The target is a DUF4911 domain-containing protein from Planctomycetota.

Target sequence: MEFQTVGQEKDRFYSRLSMIPGIRPMPSVGDWILLQVARPAEVARRVARKFDATIISVPRHVDGAVRVTVRDPKTNERLLRTLREAVA

Starting antibody Fv, numbered sequentially along each chain: VH: QVQLQQSGGGSVKPGGSLKLSCSASGFSITDYLMSWVRQTPEKRLEWVASMTPQGTTHYPDTVKGRFTISRDTVKNIVYLQMSSLRSEDTAMYYCVRLNWRSSYWGQGTTVTVSS VL: DVLLTQTPLSLPVSLGEQASISCRSSQSLVDRFSNNFFEWYLQKPGQSPKLLIYKISDRASGVPDRFSGSGSGTDFTLKISRVEAEDLGIYYCFQRQYGYLTFGGGTKLEIK

A model of the two together, with the target as the first chain:
């Protein structure tokens, strides 16, 4: 059963991210979201310890940001908790 | 299908209280910023309350201490408890779900505060 | 607090002509990572307000391409290239910072 689209989960994930203090998401087209955070390399390292290598990266061409991949709802819930802790 | 169904409006005297309800379907109210916005008889839109996914609440000074936004996450309902009502609170009250590229508004609920 | 000042308050136009509505913000809205997005809403008679333009210039789903938004910093504009009868109503500019919302005072679009 295909009850939701990637777009629906991305919108939900974006909505949750936008309400975390210390995180400022940027709207995007793909299956990822850019997040402005204070210490992107540190945030990326803290998140990467709990996920696979493709979940988060530090983009070369955007200062002060990390790039996170939009996954399934359960993974995104873990990511939300991890990101909240990482930026605290 | 996202829907916001409102109820609970009516007429009260100054100093009275009312509780508005907003029943949401097609999404979880804990995933979005939920807000109450009112439209005055002069057609101004005024924000009166917000609740974040985490349950943090925000109010403008005009209603702070008199209005309380709350929710029932099991029934998926957002509430606005209004107390110490004044004539200037007379308006059409809307429940609103906000996100970056979409906005869903309930049908509106009329509140009239008059002697 | 962000304040939005909308002009004009009433805008009579002829069908088929261009309409232009201005909104000025008391604070700059230029940060690409900002959660305080700038939007335009249309409320047609007897309806709830509906999102017309988000992120300054992006049309919401189902909005015809005769609607365009532009602006930067503190000055924003909504244009309707060829006004149709279905465009009548009250237009509001809007911004949001986190859980705080601000609306402009509204512009009533009406036919001459």
């Amino acid at each position: 059963m295909e009850f939701q689209t990637v777009g629906q989960e991305k919108d939900r994930f974006y909505s949750r991210l936008s309400m975390i203090p210390g995180i400022r998401p940027m709207p995007s087209v793909g299956d990822w979201i850019l997040l402005q955070v204070a210490r992107p390399a540190e945030v990326a390292r803290r998140v990467a310890r709990k996920f696979d290598a493709t979940i988060i990266s530090v983009p070369r061409h955007v200062d002060g940001a990390v790039r996170v991949t939009v996954r399934d709802p359960k993974t995104n819930e873990r990511l939300l908790r991890t990101l909240r802790e990482a930026v605290a | 299908q996202v829907q916001l169904q409102q109820s609970g409006g009516g007429s009260v005297k100054p100093g009275g209280s009312l509780k508005l309800s907003c029943s949401a379907s097609g999404f979880s109210i804990t995933d979005y910023l939920m807000s109450w916005v009112r439209q005055t008889p002069e057609k101004r839109l005024e924000w009166v309350a917000s609740m974040t996914p985490q349950g943090t609440t925000h109010y403008p000074d005009t209603v702070k201490g008199r209005f309380t936004i709350s929710r029932d996450t099991v029934k998926n309902i957002v509430y606005l408890q209004m107390s110490s009502l004044r004539s200037e609170d007379t308006a059409m009250y809307y429940c609103v779900r906000l996100n970056w590229r979409s906005s869903y508004w309930g049908q509106g609920t009329t509140v009239t505060v008059s002697s | 607090d962000v304040l939005l000042t909308q002009t004009p308050l009433s805008l009579p136009v002829s069908l088929g002509e261009q309409a232009s509505i201005s909104c000025r913000s008391s604070q700059s809205l230029v940060d690409r990572f900002s959660n305080n997005f700038f939007e335009w809403y249309l409320q047609k008679p007897g309806q709830s307000p509906k999102l017309l333009i988000y992120k300054i210039s992006d049309r919401a789903s189902g909005v015809p391409d005769r609607f365009s938004g532009s602006g930067s910093g503190t000055d924003f504009t909504l244009k309707i290239s060829r006004v149709e009868a279905e465009d009548l109503g009250i237009y509001y500019c809007f911004q949001r910072q986190y859980g705080y919302l601000t609306f402009g005072g509204g512009t009533k679009l009406e036919i001459k």

All structures and mutation effects here are inferred from computational predictions, not measured.

## Trial 1

Is heavy-chain N99Y and R101Q with light-chain Y98N affinity-enhancing, affinity-reducing or affinity-neutral?

Result: Strongly affinity-reducing, by prediction. In the template, the best design so far, heavy-chain Asn99 hydrogen-bonds to the backbone of target Asp11 and rests against target Ser15, while heavy-chain Arg101 forms a salt bridge with that same aspartate. Light-chain Tyr98 only grazes the target. Crowding and a lost charge are plausible causes, but the variant cannot be placed reliably and no mutation is isolated.

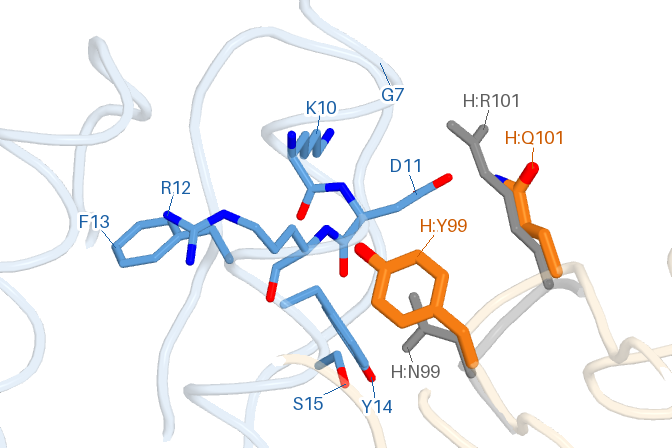
Heavy-chain N99Y and R101Q overlaid on the template's pose near target Asp11 and Ser15, with old side chains gray, new ones orange and target residues blue. Here and below, any dashes link polar atoms that lie close in one sampled model; the discussion ignores those that don't recur across predictions.

## Trial 2

How would heavy-chain Q54I and light-chain F33Q change engagement with the target?

Result: They greatly weaken predicted engagement. Light-chain Phe33 lies against target Arg24, Met26, Leu34, Gln36 and Val62, whereas heavy-chain Gln54 is peripheral. The variant has no dependable pose, but polar glutamine is probably a poor substitute for a ring on this partly hydrophobic patch.

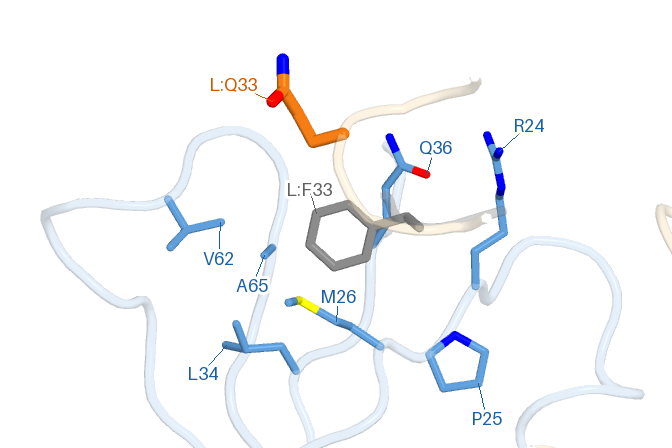
Light-chain F33Q overlaid on the template's pose near target Arg24, Met26, Leu34 and Val62.

## Trial 3

Suppose you introduce light-chain S34G. What happens to binding?

Result: Predicted binding decreases. The serine only brushes target Arg24 and the glycine makes no lasting contact, so contacts do not explain the loss. Glycine may make the loop too flexible.

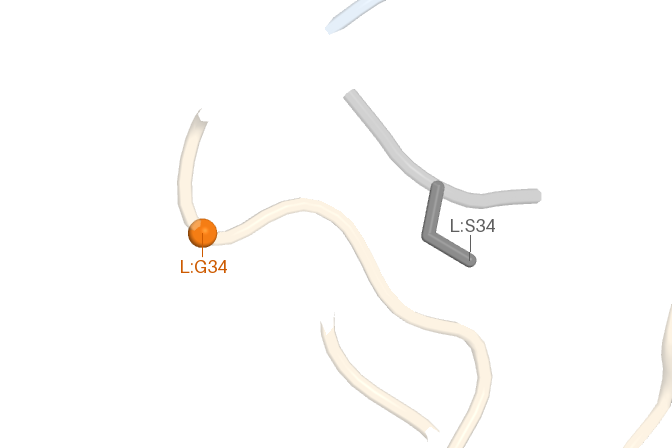
Light-chain S34G, with the template overlaid on the new pose and no target residue close enough to draw.

## Trial 4

Does heavy-chain L33I with light-chain N35L and Y98F represent an improvement in binding?

Result: No, a large predicted regression. In the template, heavy-chain Leu33 sits against target Met19, light-chain Asn35 hydrogen-bonds to the backbone of target Ser18, and light-chain Tyr98 skims both. Leucine's side chain cannot supply that hydrogen bond, and isoleucine's branching may fit the methionine less well. With the variant's placement uncertain, these remain guesses.

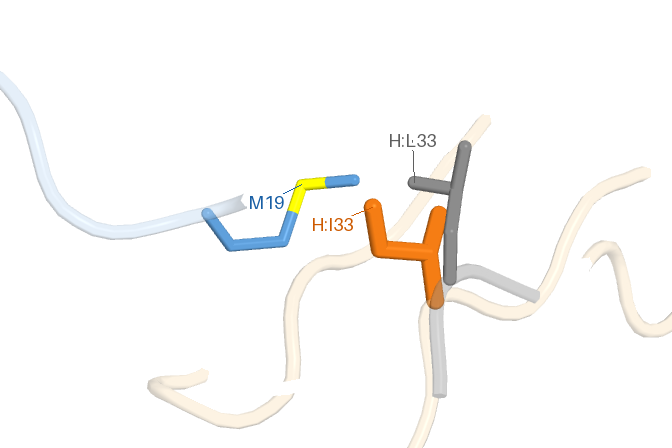
Heavy-chain L33I overlaid on the template's pose beside target Met19.

## Trial 5

Does heavy-chain D31F improve binding?

Result: No, it makes modelled binding much worse. Heavy-chain Asp31 forms salt bridges with target Arg12 and Arg16. Phenylalanine can form neither, and this mutation alone leaves the complex without a reliable arrangement. A negative charge appears valuable here, despite the like charge of target Glu77 nearby.

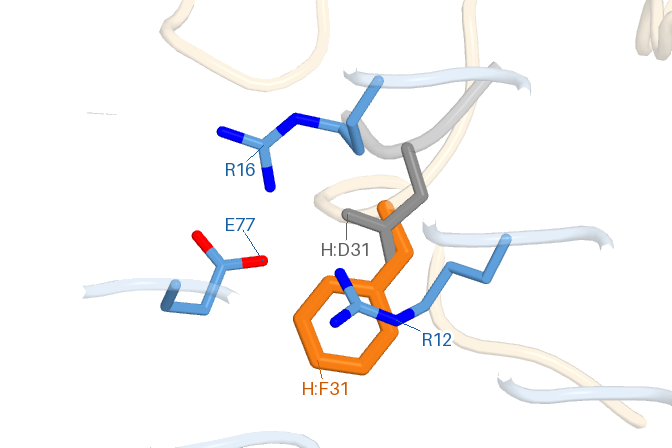
Heavy-chain D31F with target Arg12, Arg16 and Glu77.

## Trial 6

True or false: the light-chain Y98Q variant binds less tightly than the template.

Result: True, it is predicted to bind less tightly. The tyrosine lightly touches target Ser18 and Met19, while glutamine holds no steady contact. Such faint contacts explain little, though the ring may help enclose the methionine.

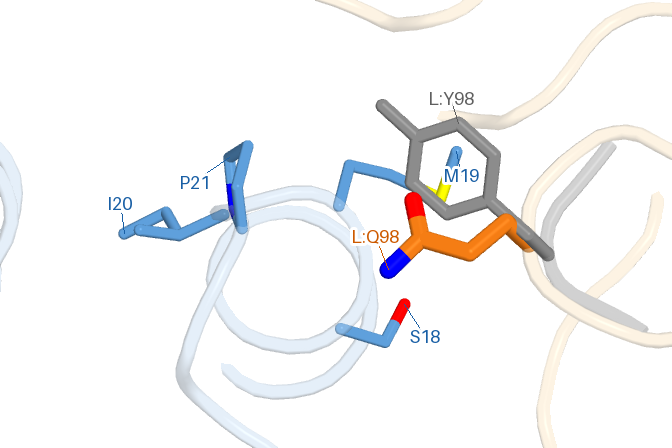
Light-chain Y98Q with target Ser18, Met19 and Pro21.

## Trial 7

How would you categorise light-chain F33Y with N35S: affinity-enhancing, affinity-reducing or affinity-neutral?

Result: Affinity-enhancing, by prediction, and both mutations enter the template. Light-chain Tyr33 lies against target Gln36, Val37 and Ala38, a shift from the phenylalanine's site, and its backbone hydrogen-bonds to that of target Ile23. Light-chain Ser35 keeps the hydrogen bond to target Ser18 and also packs against it, while heavy-chain Leu33 loses its contact with target Met19. The smaller serine may let the loop settle differently, but neither mutation can take sole credit.

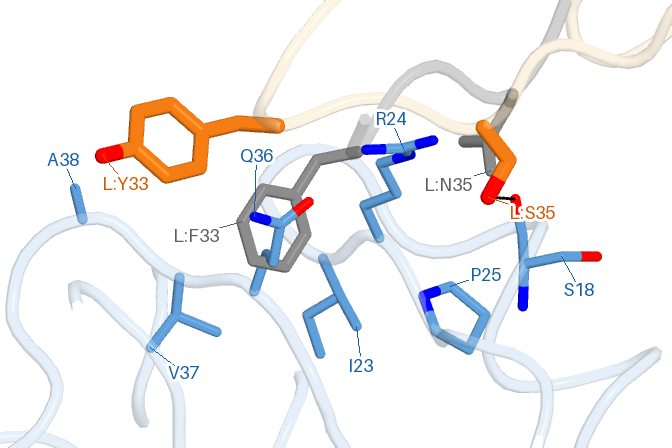
Light-chain F33Y and N35S near target Ser18, Ile23, Gln36, Val37 and Ala38, with the earlier binder overlaid on the new pose.

## Trial 8

How would light-chain S34D change engagement with the target?

Result: It weakens computed engagement. The serine grazes target Ile23 and Arg24, and the aspartate finds no stable partner. Next door, light-chain Tyr33 loses its bond to target Ile23 and its packing with Val37 and Ala38. That disturbance probably outweighs the return of heavy-chain Leu33 to target Met19.

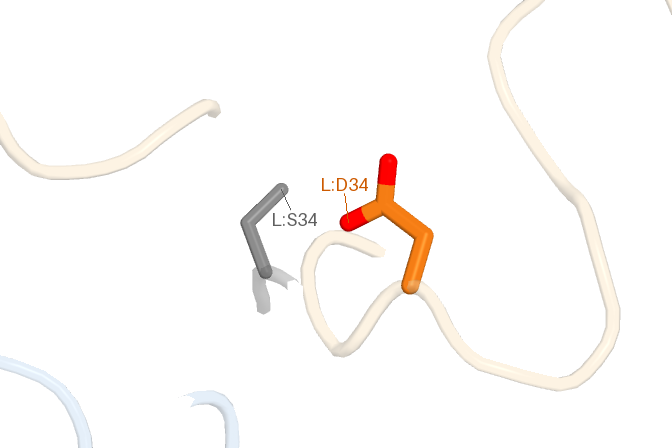
Light-chain S34D, with the template overlaid on the new pose and no target residue near enough to show.

## Trial 9

If you pair light-chain S34D with heavy-chain Q54D, what happens to binding?

Result: Binding is expected to decrease. Heavy-chain Asp54 has no steady contact, but this time light-chain Asp34 forms a salt bridge with target Arg24. Light-chain Tyr33 nevertheless loses the same three contacts, suggesting that the new charge pair does not repay the cost of unseating its neighbour.

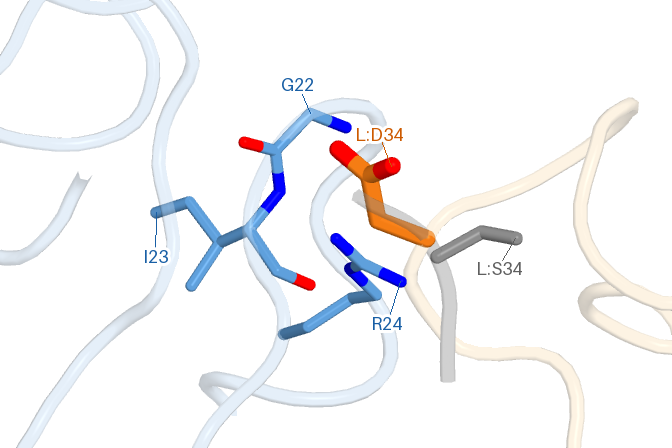
Light-chain S34D with target Gly22, Ile23 and Arg24.

## Trial 10

Is the variant with light-chain D31G, Y33F and S35N an improvement?

Result: No, a regression in predicted binding. Light-chain residue 31 just reaches target Arg24 either way. The other two mutations restore starting residues without restoring their original contacts: light-chain Phe33 merely brushes target Gln36, and light-chain Asn35 lacks the bond to target Ser18. Light-chain Tyr98 also loses the packing on target Met19 that it has in this template, although heavy-chain Leu33 regains its own. A looser light-chain loop is a reasonable inference.

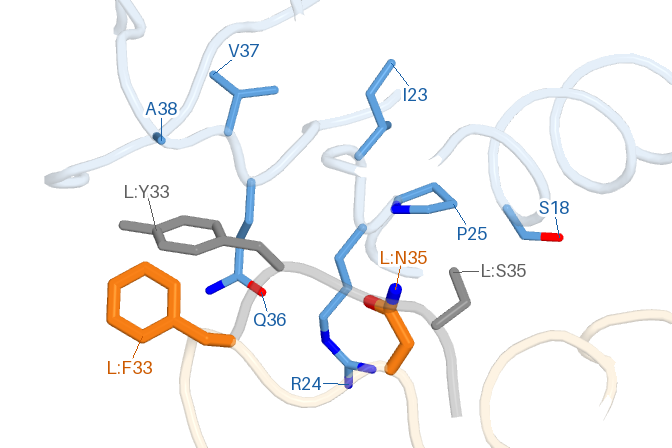
Light-chain Y33F and S35N with target Ser18, Ile23, Arg24 and Gln36.

## Trial 11

Do heavy-chain D31N and Y32Q with light-chain Y33I improve binding?

Result: No, predicted binding is far worse. Asparagine keeps roughly the shape of heavy-chain Asp31 but lacks its charge. Two rings go as well: heavy-chain Tyr32, which lies against target Arg12 and Ser15, and light-chain Tyr33, which covers target Gln36 to Ala38. No trustworthy pose emerges, and any of these losses could contribute.

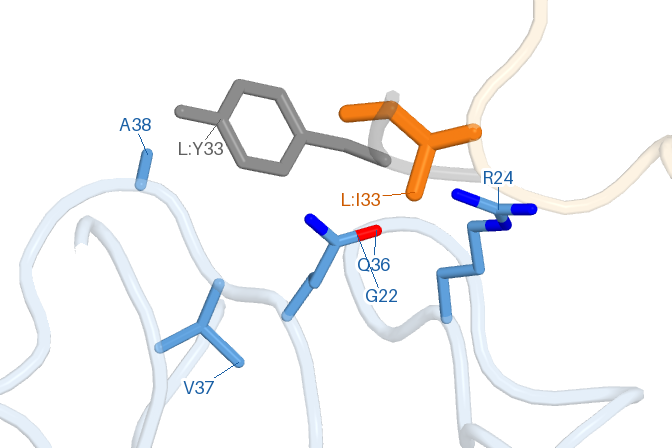
Light-chain Y33I overlaid on the template's pose near target Gln36, Val37 and Ala38.

## Trial 12

True or false: the variant with heavy-chain Y32H and light-chain S35N binds less tightly than the template.

Result: True, much less tightly in the model. Histidine offers less surface to target Arg12 and Ser15, and asparagine may be too large for the serine's place beside target Ser18. The variant's position is too uncertain to confirm either idea.

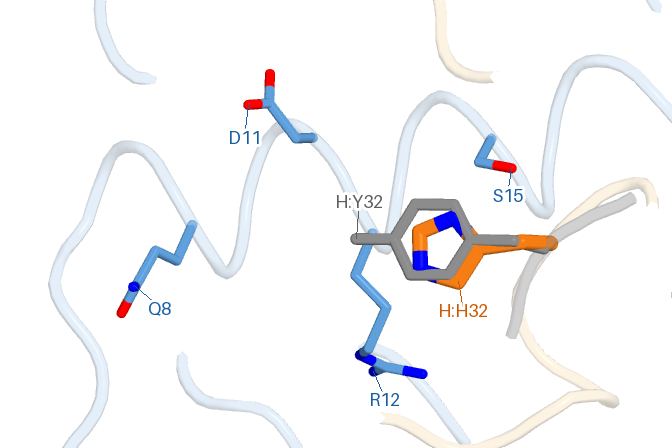
Heavy-chain Y32H with target Asp11, Arg12 and Ser15.

## Trial 13

Is heavy-chain W100Y with light-chain R32H and S35D affinity-enhancing, affinity-reducing or affinity-neutral?

Result: It is computed to be sharply affinity-reducing. Heavy-chain Tyr100 preserves the tryptophan's hydrogen bond to target Asp11 and its packing with Tyr14 and Pro27, so the visible losses lie elsewhere. Light-chain His32 gives up the arginine's salt bridge and hydrogen bond with target Asp63. Light-chain Asp35 trades target Ser18 for a salt bridge with Arg24, and light-chain Tyr33 loses its bond to target Ile23. As in trial 9, a new charge pair accompanies a lost backbone bond.

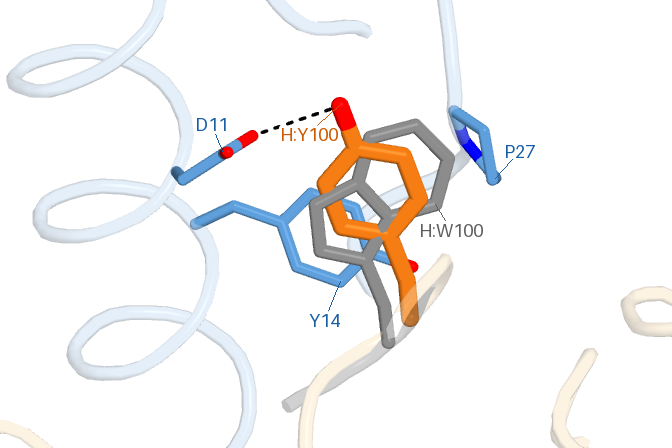
Heavy-chain W100Y with target Asp11, Tyr14 and Pro27.

## Trial 14

How would heavy-chain D31M and Y32G with light-chain Y98N change engagement?

Result: They severely weaken predicted engagement. The mutations remove, respectively, the charge facing target Arg12 and Arg16, the ring against target Arg12 and Ser15, and the ring against target Met19. No reliable complex is modelled, plausibly because so much of the hold on this helix is gone.

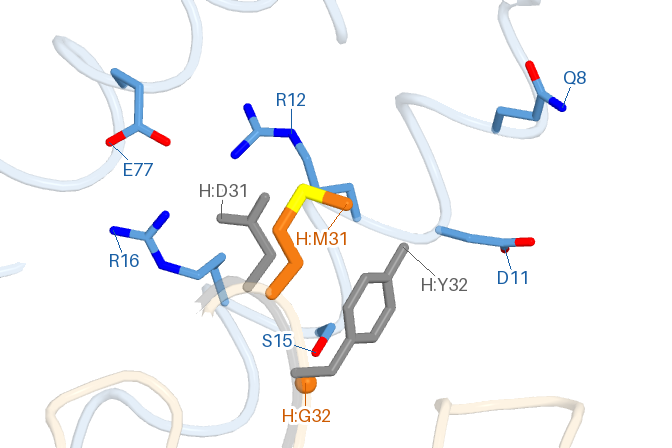
Heavy-chain D31M and Y32G overlaid on the template's pose near target Arg12, Ser15 and Arg16.

## Trial 15

Suppose you introduce heavy-chain W100E and light-chain R32G. What happens to binding?

Result: Modelled binding drops steeply. Glutamate replaces the ring that meets target Tyr14 and Pro27, and would bring a like charge near target Asp11. Glycine removes the salt bridge to target Asp63. Either could be costly, and the variant has no clear pose to examine.

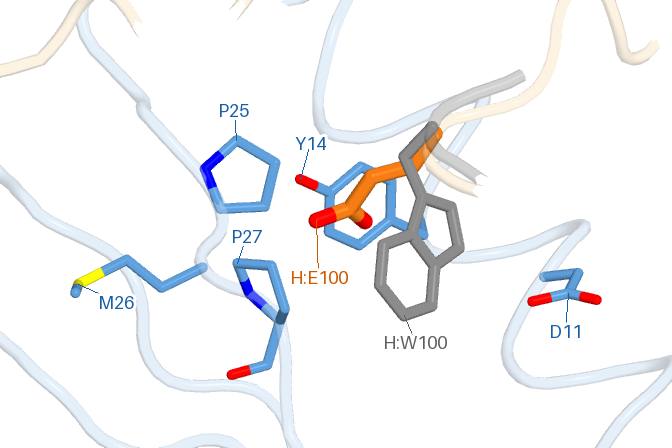
Heavy-chain W100E overlaid on the template's pose near target Asp11, Tyr14 and Pro27.

## Trial 16

Do heavy-chain T52L and Q54D with light-chain D31S represent an improvement?

Result: Yes, an improvement in predicted binding, and all three join the template. Heavy-chain Leu52 contacts target Met19 as threonine did, but its larger, nonpolar side chain probably suits methionine better. Light-chain Ser31 makes a backbone hydrogen bond to target Arg24, which the aspartate only grazed. Heavy-chain Asp54 again has no steady contact and may be a passenger, though the three effects are not separated.

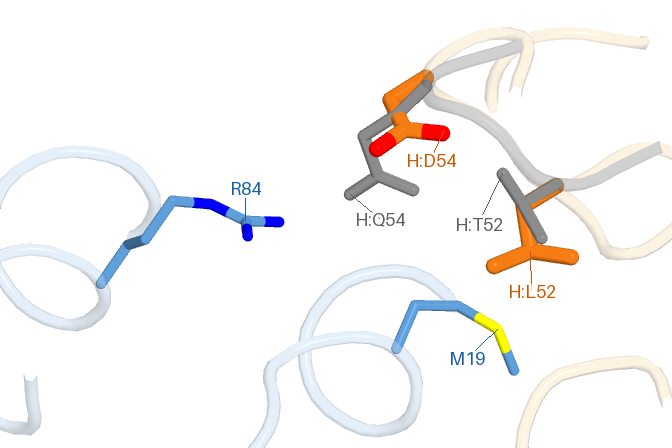
Heavy-chain T52L and Q54D with target Met19 and Arg84.

## Trial 17

Does light-chain R96W improve binding?

Result: Yes, according to the prediction, and the mutation is kept. Arginine hardly reaches target Met19, whereas tryptophan packs against it. A broad aromatic face is a good partner for methionine, which likely explains the gain even though heavy-chain Trp100 loses its hydrogen bond to target Asp11.

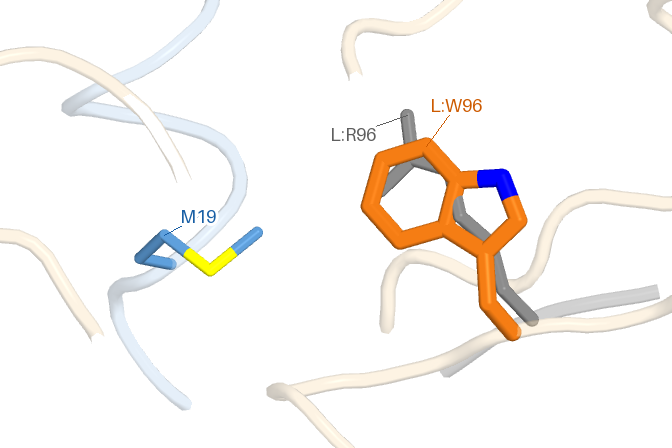
Light-chain R96W with target Met19.

## What the target wants

The best design carries heavy-chain T52L and Q54D and light-chain D31S, F33Y, N35S and R96W. It has a confidently modelled interface and is predicted to bind far better than the start.

Final sequence: VH: QVQLQQSGGGSVKPGGSLKLSCSASGFSITDYLMSWVRQTPEKRLEWVASMLPDGTTHYPDTVKGRFTISRDTVKNIVYLQMSSLRSEDTAMYYCVRLNWRSSYWGQGTTVTVSS VL: DVLLTQTPLSLPVSLGEQASISCRSSQSLVSRYSSNFFEWYLQKPGQSPKLLIYKISDRASGVPDRFSGSGSGTDFTLKISRVEAEDLGIYYCFQWQYGYLTFGGGTKLEIK

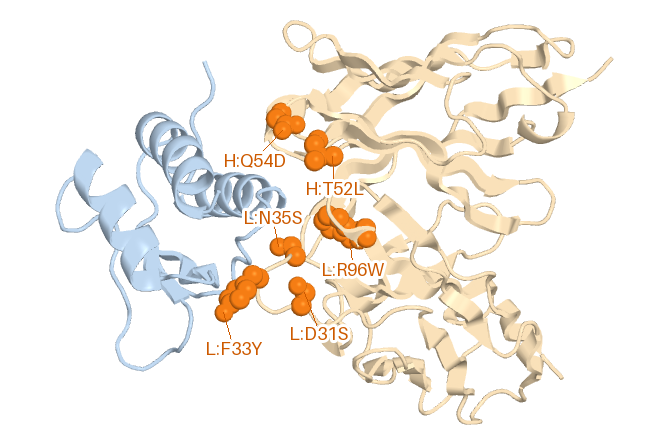
The whole final complex, with the target pale blue, the binder pale orange and side chains that differ from the start as orange spheres.

Along the target's helix, the predictions favor a negative charge at heavy-chain position 31, facing target Arg12 and Arg16. Target Asp11 is met by hydrogen bonds from heavy-chain Tyr32 and Asn99 and a salt bridge from heavy-chain Arg97, while the aromatic heavy-chain Trp100 covers target Tyr14 and Pro27. Of these binder residues, only Asp31 is tested alone.

Around target Met19, they favor hydrophobic and aromatic side chains: heavy-chain Leu52 and Pro53, and light-chain Trp96 and Tyr98. Single mutations support the last two.

In the first light-chain binding loop, they favor Tyr33 against target Gln36 to Ala38, with small serines at positions 31, 34 and 35 and backbone hydrogen bonds to target Ile23 and Arg24.

The predictions argue against removing the charge of heavy-chain Asp31, exchanging interface rings for small or polar side chains, and placing glycine at light-chain position 34. Every variant with aspartate at light-chain position 34 or 35 also fares worse, even when it gains a salt bridge to target Arg24.